Binding changes in a nanobody designed against a Bacteroidota RNA-binding protein

The target is an RNA-binding protein from Bacteroidota, possibly a single domain of it: MRRSNTQKLSEVLKDYIEENKLHKKLTEVDLIASWEKVVGRTIARYTESLRINNGTLFVKTRSPALRSELVMMKEQLKNRLNEQAGEAIVKEIVFR

The starting nanobody, numbered sequentially along its chain, is: EVQLVESGGGLVQAGGSLRLSCVASGIDISDHDIAWYRQPPGNERDWVATIFDDNTFYADSVKGRFTVSRDNAKNTLYLQMNSLEPEDTATYYCWDFEKDIWGQGTLVTVSS

Co-folded model of the target and the binder:
């Protein structure tokens, strides 16, 4: 149970990193599931990648026409994704 | 051949209501995301409303006044337009993004 001072600090940092890494993965999975729930299965199928970094959601689609339409509803998409997450994770959306 | 056919347009006084229909053929609208757009006279085509599965999205200018819905059995998309204003005057089109197909449009004229 007891750890040396140096070993305890190393173990605490490792445990913290593991917990934050797991939390980040769960948040990403929830965001991906929320995207499909918000935009439906067809739009999700046309979504090539979905990544979030520092509150910015990067959405890549394979259809320029779809991208143009999604841009028009950007604020509604942001609000609904944050409602699904239960917190304001998405601060901005970039379509490419 | 895939076709979208709009109907229900006409002349209505401000404050009135209209329901537009978009009948699809050659596709099953339950498998497609179809949007309503409008083109005011002398202007570019503007997005109005979209339905993704059961989720609806609206342009700010029509939010609370317009409702998009669909009847899968009739293969038809609807746009219920209430509290119409003269600025709602436009030709209304439905659009399927997957096929990149537009209907021929239906003219709505709102008089003051």

All structures and changes in binding described here are computational predictions, not measurements.

The first trial makes W95N and F97T in CDR3, and predicted target engagement falls far below that of the starting design. Binder W95 originally rests against target A65 and E69, and binder F97 against target T42, I43, Y46 and L66. The variant cannot be placed reliably, perhaps because small polar side chains leave this partly hydrophobic surface uncovered. The starting design remains the current lead.

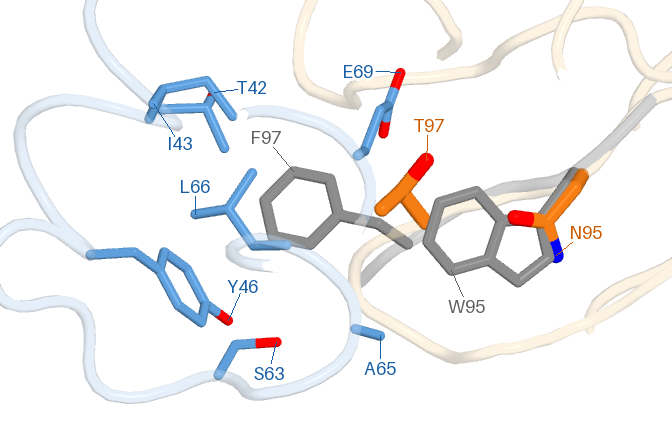
W95N and F97T laid onto the starting pose near target Y46, L66 and E69, with old side chains gray, new ones orange and target residues blue. Throughout, dashed lines are the polar contacts of just the one model drawn; the text goes by what most predictions agree on, which may be fewer bonds.

The next trial combines D31G in CDR1 with F52Y in CDR2. In the modelled complex, the variant binds far less favorably than the current lead. Binder D31 only grazes target T42, whereas binder F52 lies against target V39, I43, L70 and M73. A hydroxyl may be costly among those nonpolar residues, but no dependable pose emerges to confirm this. Neither change is kept.

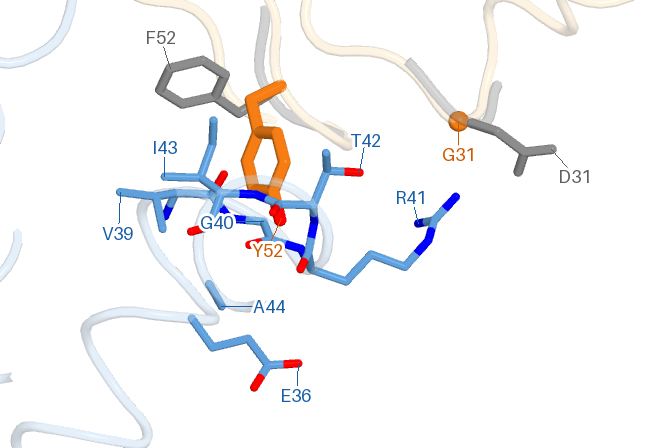
D31G and F52Y laid onto the starting pose near target V39, T42 and I43.

With D33L in CDR1 and F52N, predicted binding improves greatly. Leucine replaces a charge beside target I43 and also reaches T42. Binder N52 gives up the phenylalanine's hydrophobic contacts, lies against target G40 and T42, and hydrogen-bonds to the backbone of R41, T42 and I43 and to the T42 side chain. Framework Y37 gains a hydrogen bond to target E69. A nonpolar cover beside a short polar anchor plausibly suits this start of a helix, although the two effects cannot be separated. The variant becomes the current lead.

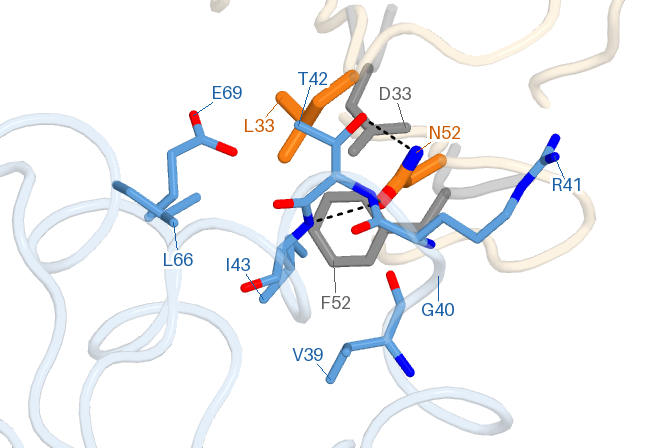
D33L and F52N beside target G40, R41, T42 and I43.

After I29L in CDR1 and T56I in CDR2, modelled binding is plainly stronger. Binder residue 29 makes no lasting target contact in either form, and residue 56 keeps its backbone hydrogen bond to target R80, so their own contacts do not explain the gain. Nearby, binder S30 gains a backbone hydrogen bond to target R41, and D31 trades its bond to T42 for a salt bridge with R41, suggesting that CDR1 settles differently. Both changes enter the current lead.

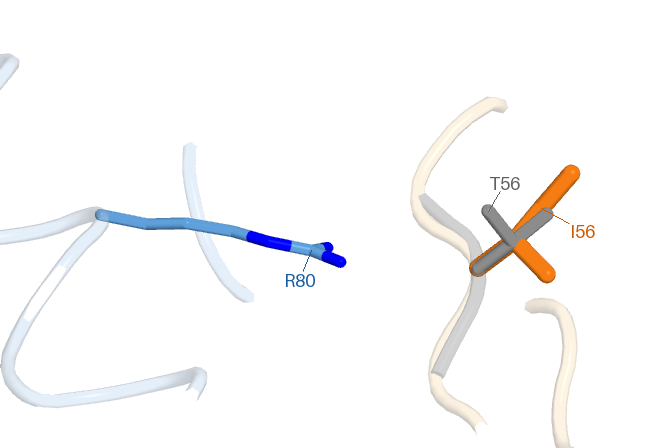
T56I beside target R80.

Against the current lead, the D31E and F97L variant roughly ties on predicted affinity. Glutamate preserves the salt bridge with target R41. Leucine keeps contact with target Y46 and L66 but not T42 or S63, and binder E98 loses its hydrogen bond to Y46. Retaining the charge and the central hydrophobic contacts appears sufficient. The lead is unchanged.

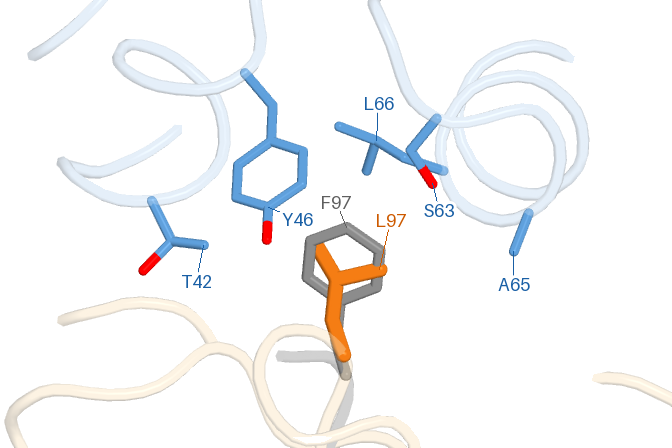
F97L near target T42, Y46, S63 and L66.

Under D31K and N52Y, interaction with the target is predicted to be strongly disfavored. Lysine replaces the salt-bridge partner of target R41 with a like charge and only brushes T42. Tyrosine reaches target V39, I43 and M73 and bonds to the V39 backbone, but forfeits the asparagine's hydrogen bonds to T42 and I43. The added bulk seems a poor exchange for those polar contacts, and the pair is dropped.

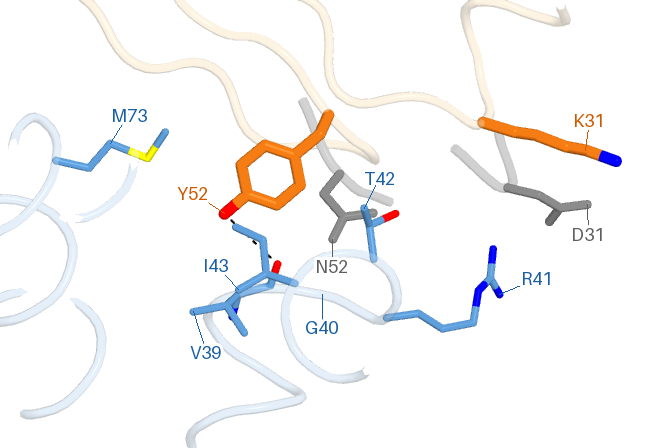
D31K and N52Y near target V39, R41, T42 and I43.

For D31Y together with F57Y in CDR2, computed engagement is comparable to the current lead. Binder Y31 lies against target R41 in place of the salt bridge. Binder Y57 retains the ring's contacts with target M73, Q76, L77 and R80 and adds a hydrogen bond to the V38 backbone, while binder E98 loses contact with target Y46. Gains may offset losses, but the salt bridge at 31 appears replaceable. The lead stands.

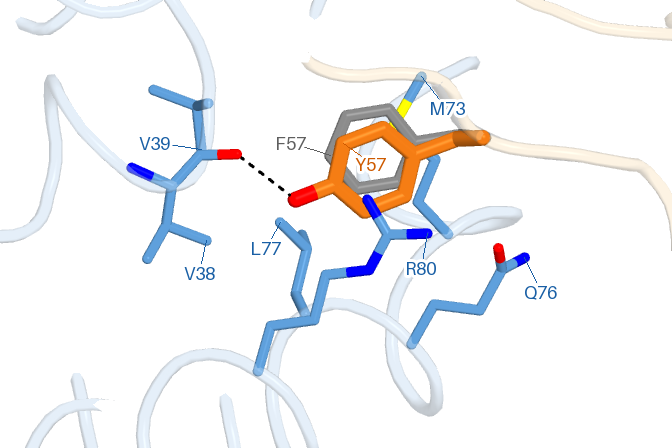
F57Y among target V38, M73, Q76, L77 and R80.

A variant carrying S30M in CDR1 and F97L is modelled to bind about as favorably as the current lead. Binder residue 30 bonds to target R41 through its backbone, which methionine does equally well. Leucine again holds target Y46 and L66 while releasing T42 and S63. This second tie with F97L suggests that position 97 need not be aromatic. Neither change is carried forward.

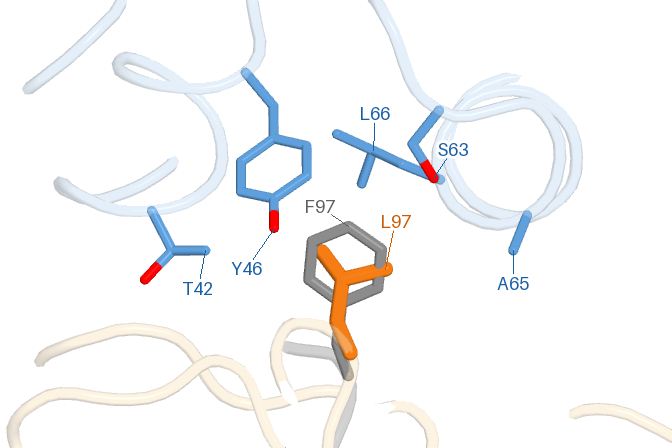
F97L beside target Y46, A65 and L66.

With D31N and D53G, predicted binding plainly deteriorates. Both binder aspartates form salt bridges with target R41, and D53 in CDR2 also touches G40 and bonds to the R41 backbone. Asparagine makes only glancing contact, and glycine makes none that persists. New hydrogen bonds from binder N55 to the target backbone apparently cannot make up for losing the acidic partners of R41. The lead is retained.

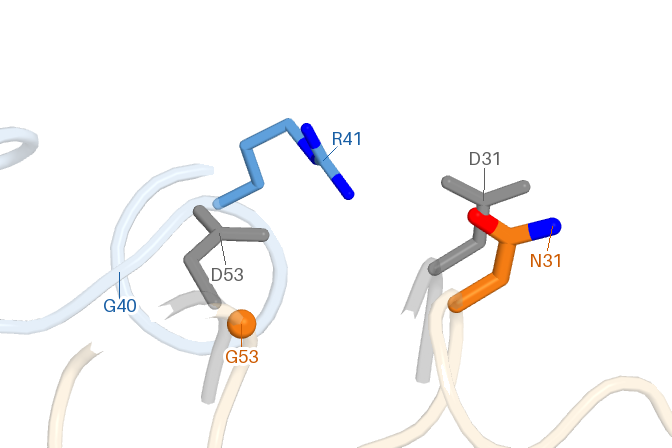
D31N and D53G beside target G40 and R41.

Following A35I in CDR1 and D53E, the predictions indicate plainly reduced binding. Isoleucine presses against target E69, which alanine hardly reaches, and binder T50 loses its hydrogen bond to that glutamate. Binder E53 keeps its bonds to target R41 but leaves G40, and binder S30 and D31 lose their bonds to R41. Crowding at E69, the longer acid or both may be responsible. The changes are discarded.

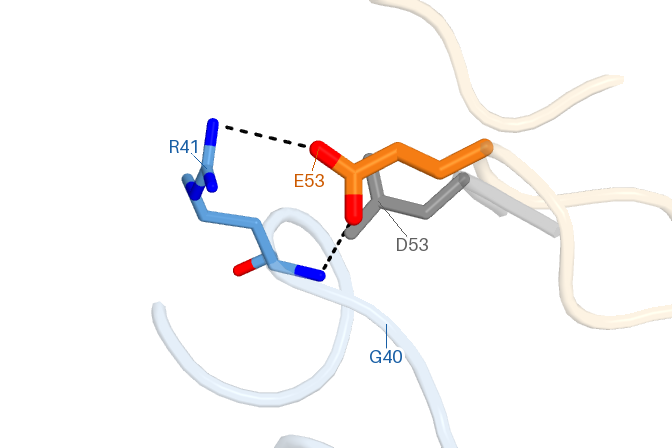
D53E beside target G40 and R41.

The variant with N55F in CDR2 and F97Y loses heavily on predicted affinity. Phenylalanine touches target K37, V38 and G40 but cannot reproduce the asparagine's hydrogen bond to the K37 backbone. Binder Y97 keeps target Y46 and L66 and bonds to S63, but leaves T42. Binder S30, D31 and N52 also lose polar contacts, so the added bulk may disturb the neighboring anchors. The lead does not change.

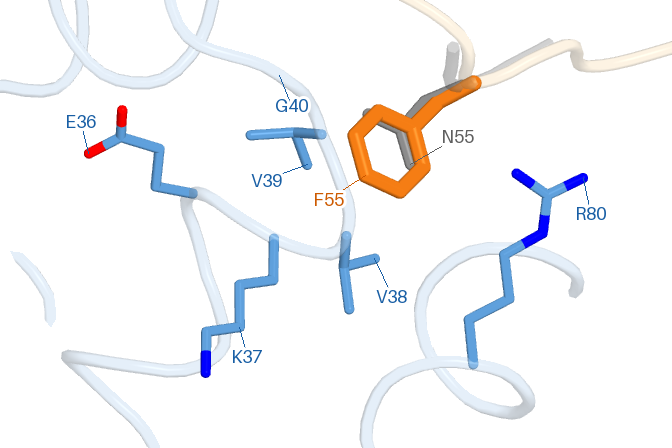
N55F beside target K37, V38, V39 and G40.

Under N52D and I56T, the computed interaction is essentially unaffected. Aspartate is close to asparagine in size and keeps the hydrogen bonds to target T42 and I43, consistent with a need for a short polar group here. The restored threonine maintains the backbone bond to target R80, suggesting that the side chain at 56 matters little. The current lead keeps N52 and I56.

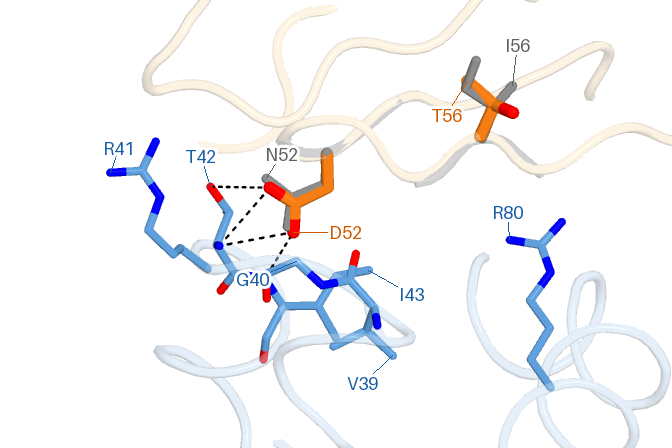
N52D and I56T near target T42, I43 and R80.

With D31L and D53L, predicted engagement is sharply reduced. Both salt bridges with target R41 disappear: binder L31 only skims T42, and L53 finds no stable contact. Binder N52 also loses its bond to the target I43 backbone. Leucines can offer neither charge pairing nor side-chain hydrogen bonds to the arginine, which probably explains the decline. The pair is rejected.

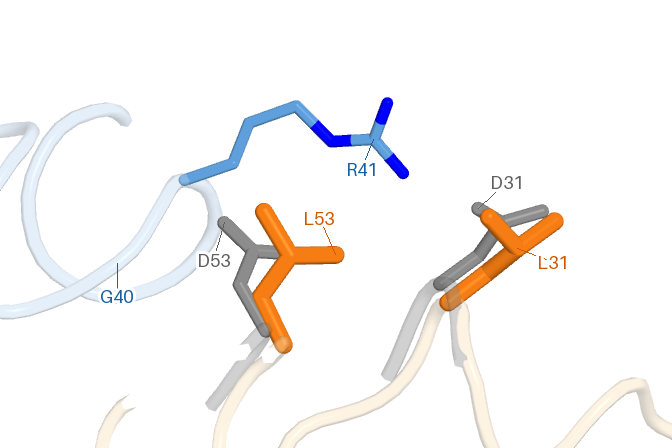
D31L and D53L beside target G40 and R41.

The I56W and F57L variant binds far less favorably in the model and has no trustworthy pose. In the current lead, the backbone of binder I56 bonds to target R80, and the F57 ring spans M73, Q76, L77 and R80. Leucine may fill that site poorly, or tryptophan may distort the loop. Neither change is adopted.

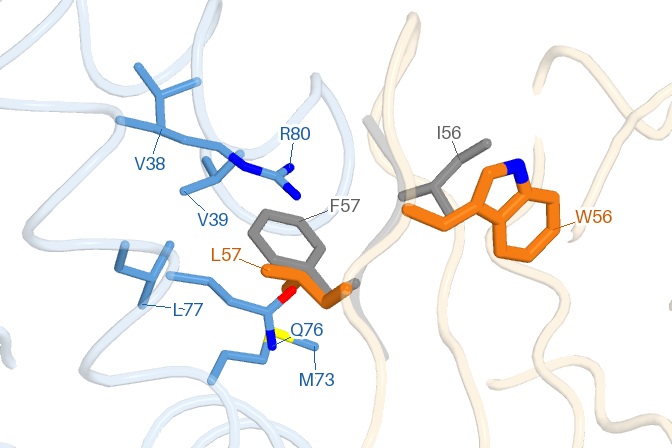
I56W and F57L laid onto the lead's pose near target M73, Q76, L77 and R80.

With L33I and N55R, predicted binding drops steeply. Isoleucine still covers target T42 and I43, and arginine keeps the bond to the K37 backbone and the contacts with V38 and V39. Binder S30 loses its bond to target R41 and F97 leaves T42, but the contacts scarcely account for so large a decline. A long positive side chain near target K37 is one possible cause. The lead stays in place.

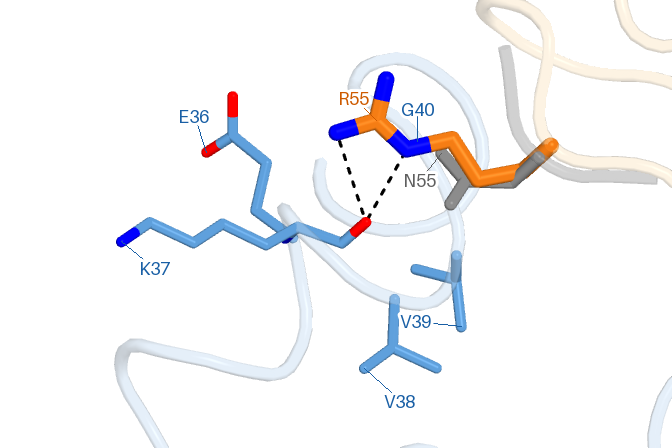
N55R beside target K37, V38 and V39.

After N52Y and N55G, binding is expected to be much weaker, and the complex cannot be modelled with confidence. The changes remove the asparagines that bond to the target backbone at K37, T42 and I43, probably leaving CDR2 poorly anchored. Every variant with tyrosine at 52 fares badly, though always alongside another change. The lead is kept.

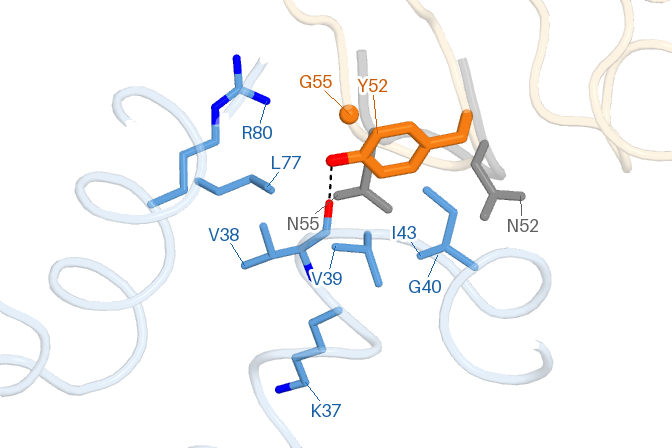
N52Y and N55G near target K37, V38, G40 and I43.

The L33D and D53P variant loses by a wide margin on predicted affinity and yields no reliable pose. Aspartate returns a charge to the spot where leucine covers target T42 and I43. Proline removes an acidic partner of target R41 and may constrain CDR2. Either could be damaging, and both are set aside.

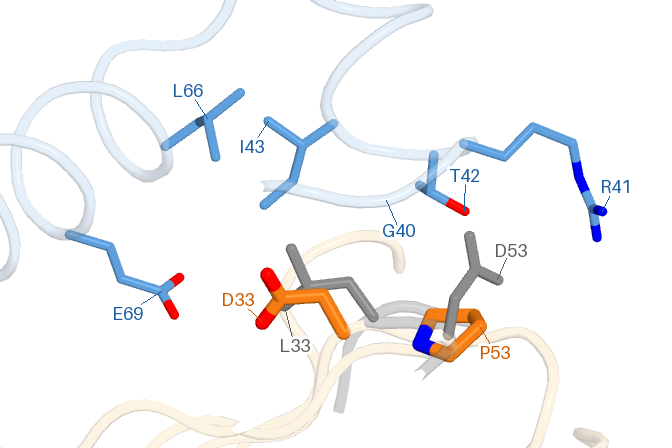
L33D and D53P near target R41, T42 and I43.

Under F57P and F97P, the predicted interaction is strongly disfavored, with no credible placement on the target. Binder F57 covers target M73 and L77, and F97 covers Y46 and L66. Proline has little reach and restricts the backbone, so both patches are probably left uncovered. The lead is unchanged.

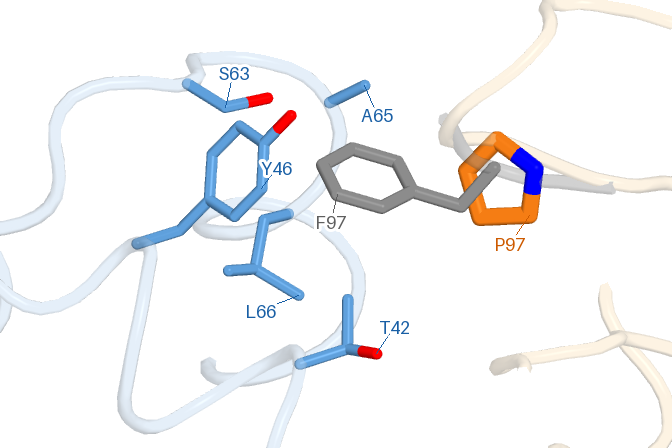
F97P laid onto the lead's pose near target T42, Y46, S63 and L66.

The best design overall carries I29L, D33L, F52N and T56I. It has a confidently modelled interface and is predicted to bind far better than the start: EVQLVESGGGLVQAGGSLRLSCVASGIDLSDHLIAWYRQPPGNERDWVATINDDNIFYADSVKGRFTVSRDNAKNTLYLQMNSLEPEDTATYYCWDFEKDIWGQGTLVTVSS

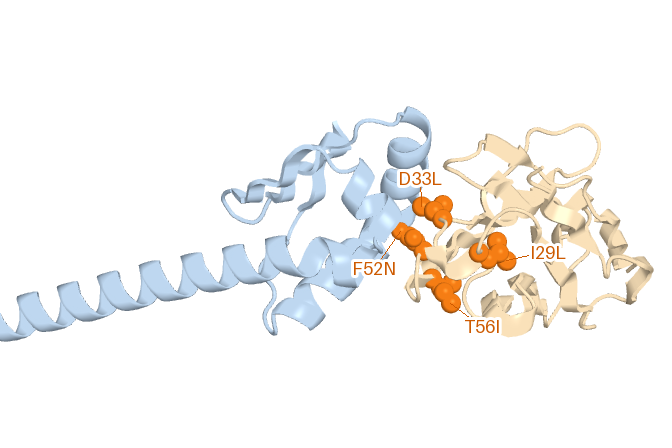
The whole final complex, with the target pale blue, the binder pale orange and side chains that differ from the start shown as orange spheres.

The predictions favor a binder that grips target K37 to I43 with compact polar side chains: asparagine or aspartate at 52, aspartate at 53 and asparagine at 55. Leucine at 33 covers target T42 and I43. Target R41 appears to need an acidic partner, with binder position 31 tolerating glutamate or tyrosine while D53 remains. The flanking helices favor an aromatic ring at 57, against target M73 and L77, and phenylalanine or leucine at 97, against Y46 and L66. Binder Y37 and T50 bond to target E69, W47 covers M72 and M73, and E98 pairs with R45, although these binder positions are untested. Because all changes come in pairs, single-residue preferences remain inferences. The predictions advise against bulky residues at 52 or 55, added positive charge near target K37 or R41, removing both acids that face R41, and proline at the main contact positions.